# Pairing a minibinder with a strand of a lipocalin-like protein

A β-strand poses a double chemical problem for a binder. Its backbone offers hydrogen bonds only to a partner in the right register, while its side chains, here a mix of acidic, greasy and aromatic groups, each need suitable company. The target is a lipocalin-like domain-containing protein from Sphingobacterium, and the binder is an 83-residue minibinder. All structures and binding effects described here are computed estimates that only experiments could confirm.

Target sequence: MKILNLLSRLVLRRKSKSLEAKLIGKWRYVNTLSRVSTDGGEELITHYNNQNKVSIEFVEGNFVLVEDQLTYDSQVFKVEFHHDTLVLSHAQSEETYIRWEE

Starting binder: SLFERLAEILRDRRDAFAAAGMDLDDVEKQLEILGEPIRTEIELPEGIILTVIAYRDEDGDYQIEIILRDPSTSPAALAAAAQ

Predicted structure:
């Protein structure tokens, strides 16, 4: 049993490093999707801007990643990758970014 | 995608937005003329409210917020339905 637990930890460690490598680099904000309950009813809110600039740059030392949990700028996100798209989720919101191409 | 569907809805409702005060074909020009944010809403089928908010932020960049709201899920409406 100790060997299986060690192998599981080693697999998780390797996966975390793989996500860290994907996260490194420059990203441009695309949109935020939020779900909100209000006194006027349930709302689905989409925020969009078309800013041609780097919105986030991840480098070694400016974030902490444990499995798919990212700590950056004093906030905690769940990280997902979908092809060239990065999704950072927190609470009822999902922020979508694409890799910045210079 | 959701954003593509929203774009289709906005395009199909262009005349309704214009009548309500937002020129979807030239929002940036309208913002420059008015010098203040534009908030316009219309009703979609099944009582869904579609709101579009357009403004220029402090950096001079244009920002768009699109809100779909279902009033039938409000606490007041749910209480009335349960009556």
């Amino acid at each position: 049993m100790k060997i299986l637990n060690l192998l599981s930890r080693l697999v998780l460690r390797r996966k975390s490093k793989s996500l860290e490598a994907k996260l490194i680099g420059k990203w441009r904000y695309v949109n935020t999707l939020s779900r909100v309950s209000t006194d006027g009813g349930e709302e689905l809110i989409t925020h969009y801007n078309n800013q041609n600039k780097v919105s986030i740059e991840f480098v070694e030392g400016n974030f902490v990643l444990v499995e798919d949990q990212l700590t950056y700028d004093s906030q905690v996100f769940k990280v997902e990758f979908h092809h060239d798209t990065l999704v950072l989720s927190h609470a009822q919101s999902e922020e979508t970014y694409i890799r910045w191409e210079e | 995608s959701l954003f593509e569907r929203l774009a289709e809805i906005l395009r199909d409702r262009r005349d309704a937005f214009a009548a309500a005060g937002m020129d979807l074909d030239d929002v940036e020009k309208q913002l420059e003329i008015l010098g203040e944010p534009i908030r316009t809403e219309i009703e979609l089928p099944e009582g869904i409210i579609l709101t579009v908010i357009a403004y220029r932020d402090e950096d001079g960049d244009y920002q768009i917020e699109i809100i779909l709201r279902d009033p039938s899920t409000s606490p007041a409406a749910l209480a009335a339905a349960a009556q």

In the starting model, the binder's third strand runs antiparallel to target residues Glu42 to Tyr48. Each variant is compared with the parent sequence, meaning the best design so far, and every substitution is in the binder.

## The binder's third strand

The first variant combines I64M, E65N and D70Y. Binder Ile64 and Asp70 pair through their backbones with target Tyr48 and Glu42, while binder Glu65 rests against target Ile45. The predicted verdict is greatly reduced binding. No reliable pose emerges, and the loss cannot be assigned to any one of the three substitutions.

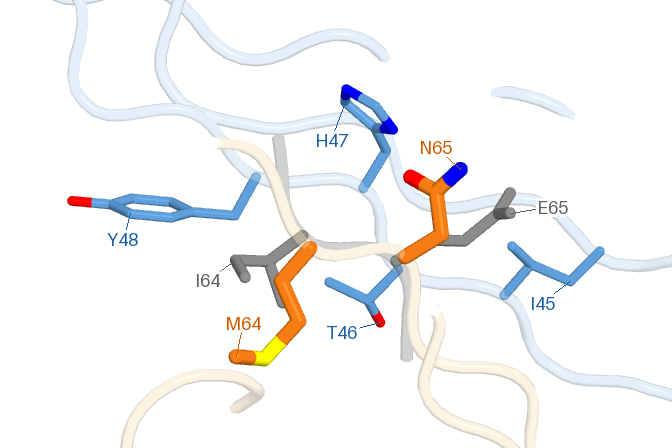
I64M and E65N laid onto the parent's pose near target Ile45 to Tyr48, with old side chains gray, new ones orange and target residues blue. The close-ups each come from a single predicted structure, whose polar contacts are dashed; some don't hold up in repeat predictions, and the text doesn't count them.

R69N replaces an arginine that forms a salt bridge with target Glu43, hydrogen-bonds to the backbone of target Gly40 and lies against both. This variant's predicted affinity sinks far below the parent's. The model cannot place it with confidence. Asparagine is short and neutral, so it probably cannot replace a long, positive side chain on this acidic stretch of the target.

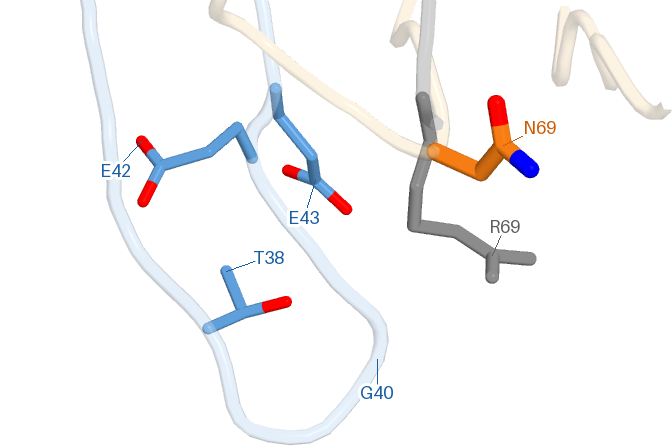
R69N laid onto the parent's pose near target Gly40, Glu42 and Glu43.

Next come L68I, D70F and P75D together. Binder Leu68 and Asp70 make backbone hydrogen bonds with target Leu44 and Glu42, and binder Pro75, in the fourth helix, touches target Asp39. Set against the parent, the variant is expected to bind much more weakly. Its pose is uncertain. An aspartate near target Asp39 could be repelled, but the other two substitutions are equally open to suspicion.

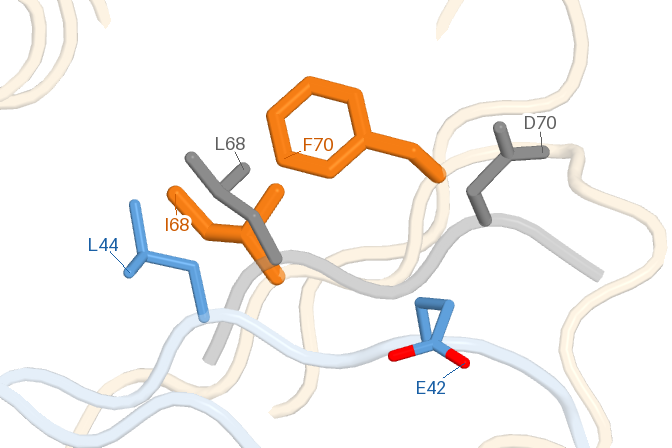
L68I and D70F laid onto the parent's pose beside target Glu42 and Leu44.

I66M alters the residue whose backbone pairs with target Thr46. The computed verdict is a large drop in binding. No dependable complex is found. Methionine has the same backbone groups, so the cause may be indirect: β-branched isoleucine favors a strand conformation and may hold that backbone in place better.

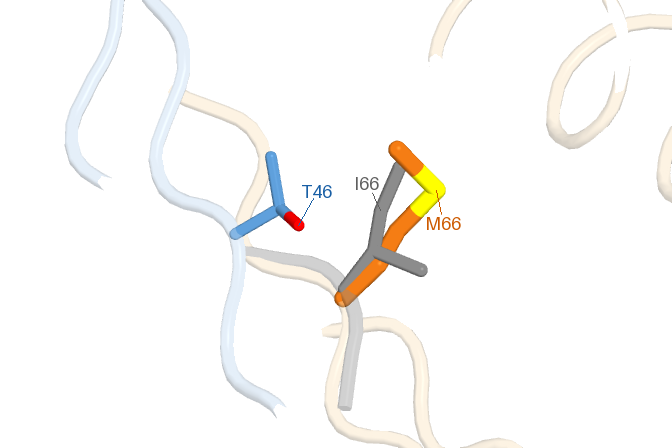
I66M laid onto the parent's pose beside target Thr46.

L68D puts an acid in place of the leucine that pairs with target Leu44. Predicted affinity falls far below that of the parent sequence. The binding mode is left unresolved. Exchanging a hydrophobic side chain for a charged one may disturb the packing that supports the strand.

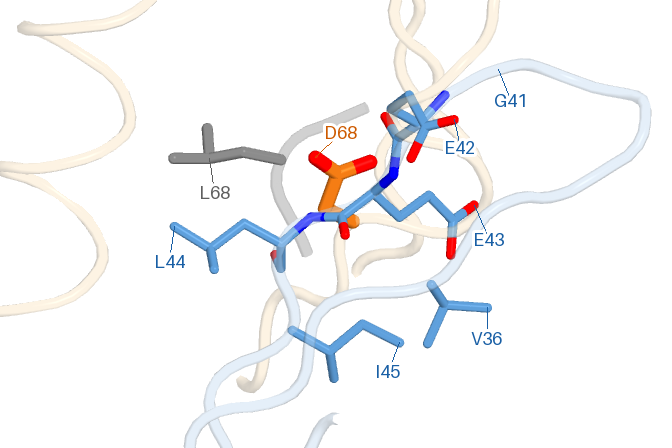
L68D laid onto the parent's pose near target Glu42 to Ile45.

## The helices and the strand's ends

R11K changes a residue in the first helix that has no lasting contact with the target. Compared with the parent, this variant is predicted to bind more tightly. Binder Lys11 makes no steady contact either, so the contacts do not explain the gain. R11K is carried forward.

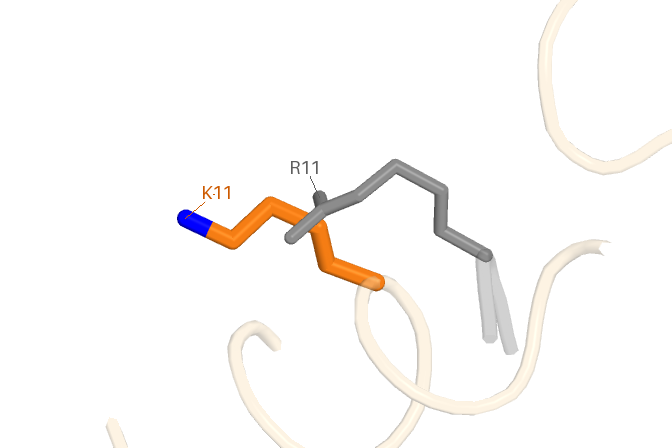
R11K, with no target residue near enough to be drawn.

T73S trims a residue in the loop after the third strand, where the threonine leans on target Glu42 and hydrogen-bonds to its backbone. The modelled verdict is sharply reduced binding. The variant has no trustworthy pose. Serine keeps the hydroxyl, which suggests that threonine's methyl group matters, either for packing or for orienting the hydrogen bond.

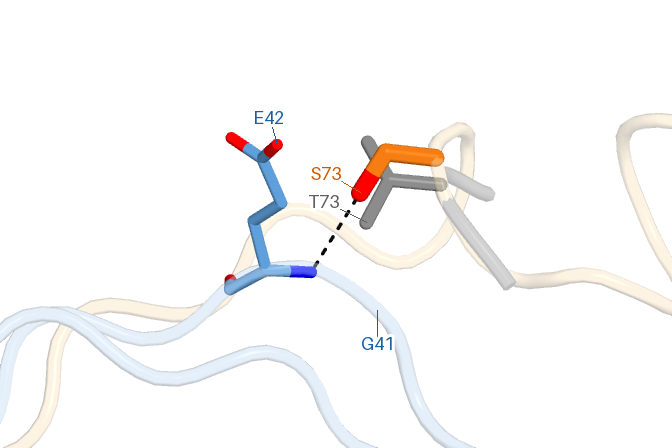
T73S beside target Gly41 and Glu42.

D15L, E28N and Y62L arrive together. Binder Asp15 and Glu28, in the second and third helices, have no steady target contacts, while binder Tyr62, early in the third strand, only grazes target Tyr48, Asn49 and Asn50. The variant's predicted affinity rises above the parent's.

Binder Leu62 now touches target Asn50 and pairs with its backbone, though the other two new residues stay clear of the target. Elsewhere, binder Lys11 and Arg13 engage target Tyr48, binder Glu65 hydrogen-bonds to target His47, and binder Leu2 leaves target Leu33 and Leu44. The longer strand pairing is a plausible cause, but no substitution is tested alone. All three join the parent sequence.

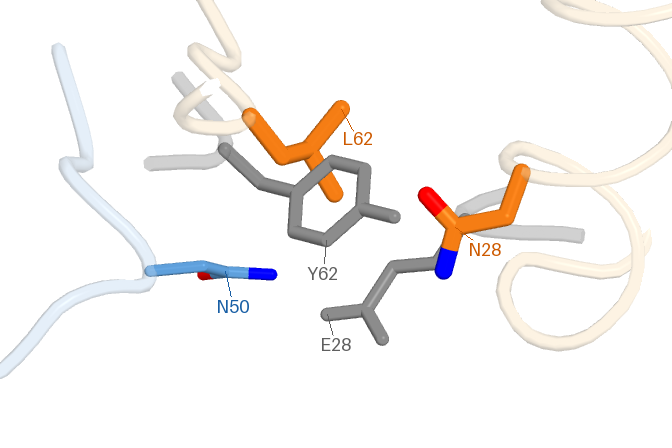
Y62L and E28N, with target Asn50.

## The second strand and the following loop

Y55F removes the hydroxyl from a second-strand tyrosine that just brushes target His47. Variant and parent are predicted to bind about equally. Binder Phe55 has no steady target contact. Among other shifts, binder Glu4 gains a salt bridge with target Arg35, and binder Glu65 loses its hydrogen bond to target His47. The hydroxyl appears dispensable, but the parent is retained.

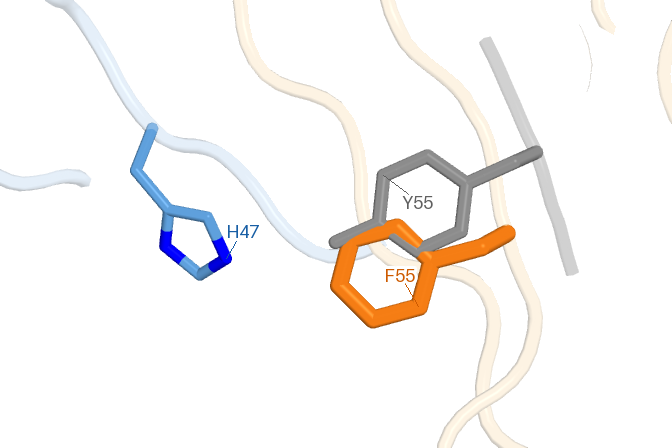
Y55F near target His47.

D59N neutralizes a loop aspartate with no regular partner on the target. The computed verdict is essentially unchanged binding. The asparagine finds no partner either, so this charge seems to matter little, and the substitution is not adopted.

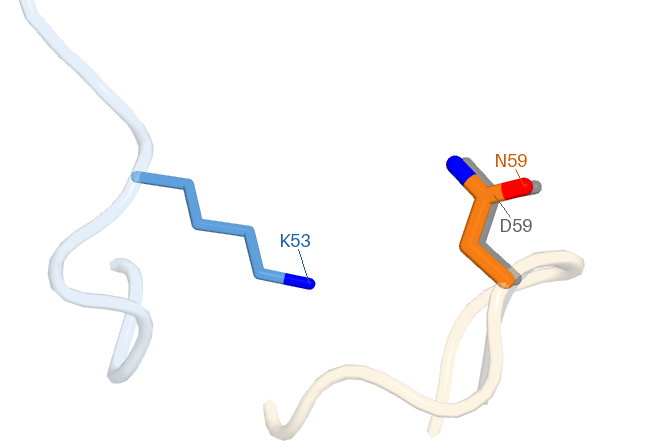
D59N, with target Lys53.

## The middle of the paired strands

L68E returns to the binder leucine that pairs with target Leu44. Affinity is predicted to drop well beneath the parent's, a large loss. No convincing pose is obtained. Glutamate's extra length does not rescue what aspartate lost, which supports the inference that this position needs a hydrophobic side chain rather than an acid.

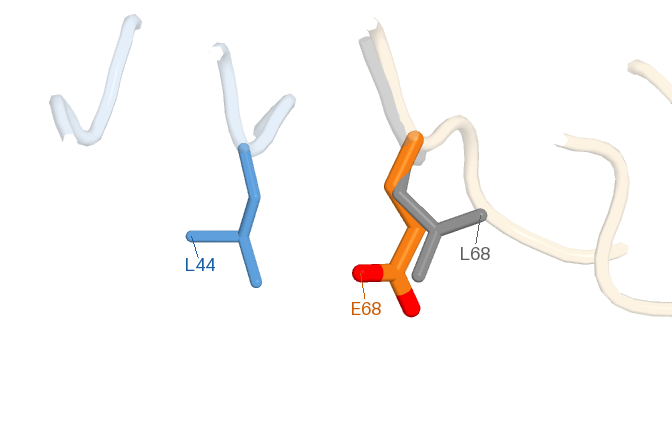
L68E beside target Leu44.

R69Y puts an aromatic ring in place of the arginine that engages target Gly40 and Glu43. Relative to the parent, the variant is expected to bind far more weakly. Binder Tyr69 still hydrogen-bonds to the backbone of target Gly40 and lies against target Gly40, Gly41 and Glu43, but the salt bridge is gone. Since asparagine also fares badly, positive charge is the likeliest missing ingredient.

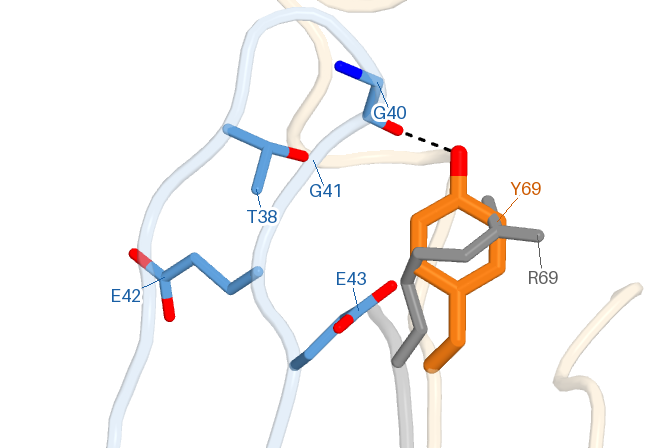
R69Y among target Gly40, Gly41 and Glu43.

E65Y replaces a glutamate that, in the current parent, touches and hydrogen-bonds to target His47. The predicted verdict is improved binding. Binder Tyr65 packs against that histidine without the hydrogen bond, while binder Gln63 stops packing there and binder Glu4 forms a salt bridge with target Arg35. A broad aromatic face may suit the histidine ring, and tyrosine also favors strands. E65Y enters the parent sequence.

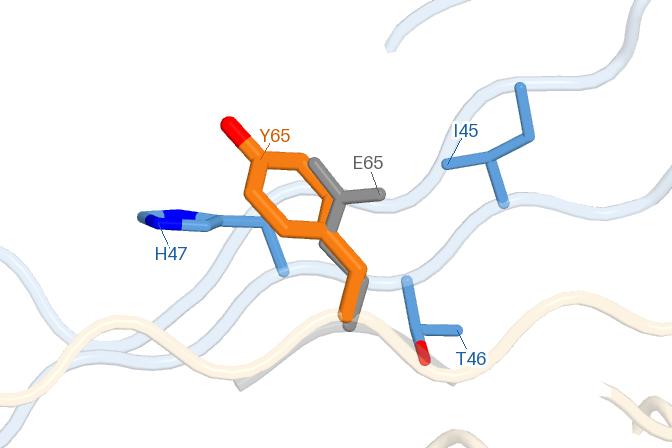
E65Y beside target Ile45, Thr46 and His47.

I67V shortens a side chain that rests on target Glu43 and Ile45. Predicted affinity stays about level with the parent's. Valine keeps both contacts, so a β-branched hydrophobic residue of either size seems sufficient. The parent keeps its isoleucine.

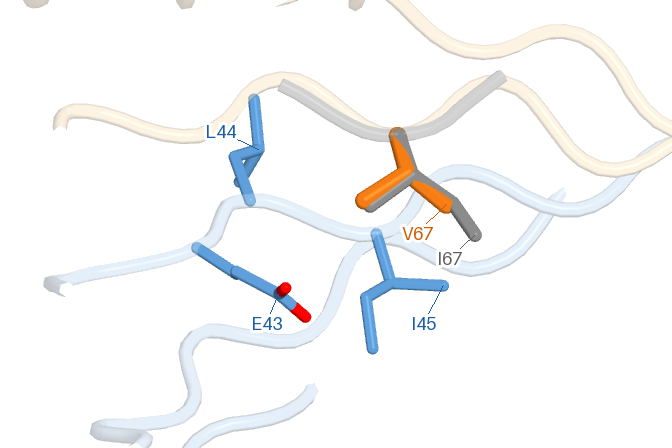
I67V opposite target Glu43, Leu44 and Ile45.

## The first helix and the interface margins

F3E places a charge in the first helix. Binder Phe3, which sat against target Thr46 and Tyr48 at the start, now only skims target Arg35 and Glu42 to Leu44. Side by side, variant and parent are modelled to bind much the same. The glutamate has no steady target contact. Binder Glu4 loses its salt bridge, while binder Leu10 and Gln63 gain hydrogen bonds to target Thr46 and Asn49. The ring seems to contribute little here, and F3E is set aside.

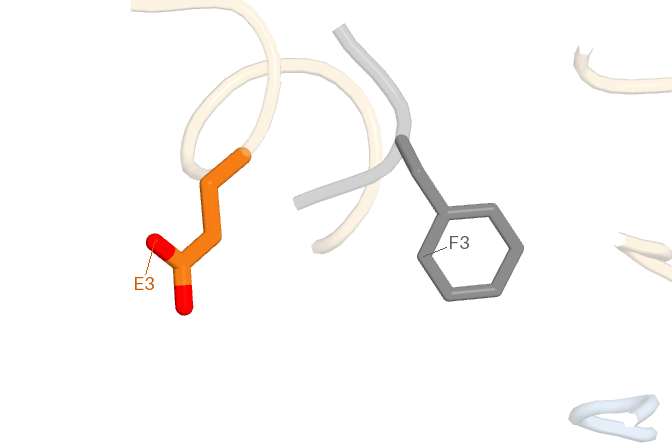
F3E, with the parent laid onto the new pose and no target residue close enough to be drawn.

F3I, L10M and P71G change three residues with only glancing contacts: binder Phe3 as just described, binder Leu10 with target Tyr48, and binder Pro71 with target Gly40 and Gly41. The computed verdict is a steep decline in binding.

Binder Ile3 now touches target Leu44, binder Met10 makes a backbone hydrogen bond to target Tyr48, and binder Lys11 pairs with target Glu94. However, binder Gly71 has no steady contact, and binder Arg69 loses its hold on target Gly40 and Glu43. A flexible glycine might loosen the nearby arginine, though no variant isolates that effect.

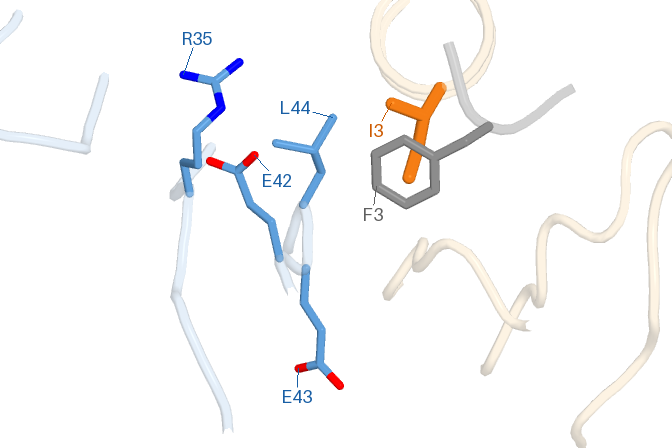
F3I near target Arg35, Glu42, Glu43 and Leu44.

D61T changes an aspartate at the start of the third strand that touches and hydrogen-bonds to target Gln51. Predicted affinity remains close to the parent's. Threonine gives up the hydrogen bond but packs against target Asn49 and Gln51, perhaps an even trade. It is not carried forward.

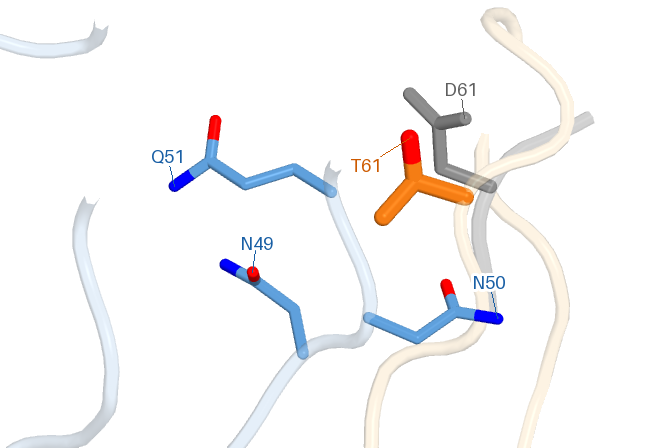
D61T beside target Asn49, Asn50 and Gln51.

## The whole interface

The best design carries R11K, D15L, E28N, Y62L and E65Y. It is predicted to bind far better than the starting binder, with a confidently modelled interface.

Final binder: SLFERLAEILKDRRLAFAAAGMDLDDVNKQLEILGEPIRTEIELPEGIILTVIAYRDEDGDLQIYIILRDPSTSPAALAAAAQ

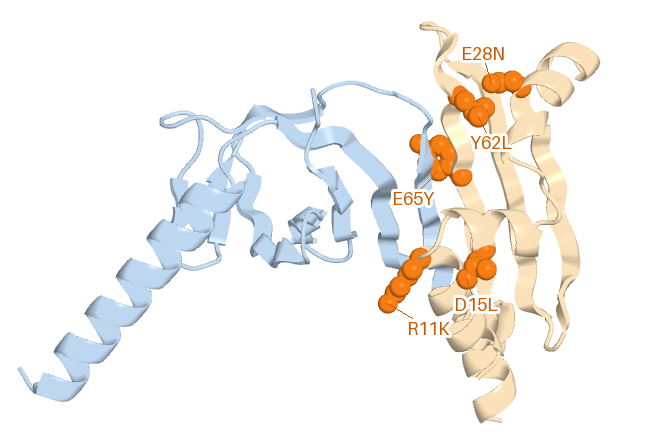
The final complex, with the target pale blue, the binder pale orange and side chains that differ from the start as orange spheres.

The predictions favor a continuous strand pairing, in which binder positions 62, 64, 66, 68 and 70 hydrogen-bond through their backbones to target Asn50, Tyr48, Thr46, Leu44 and Glu42. Side chains appear to matter even at these backbone contacts, with isoleucine preferred to methionine at 66 and leucine to either acid at 68.

Between those rungs, the models favor an aromatic ring at binder position 65 against target His47, isoleucine or valine at 67 against target Glu43 and Ile45, and arginine at 69 to meet target Glu43 and Gly40. Beyond the strand, threonine at 73 suits target Glu42. Binder positions 3, 55, 59 and 61 each tolerate the single substitution tested, while lysine at 11 is favored for reasons the contacts leave open.

The changes that the predictions argue against are neutral replacements for binder Arg69, acids at 68, methionine at 66 and serine at 73. Aromatic residues at 70 and glycine at 71 also call for caution, although they appear only alongside other substitutions.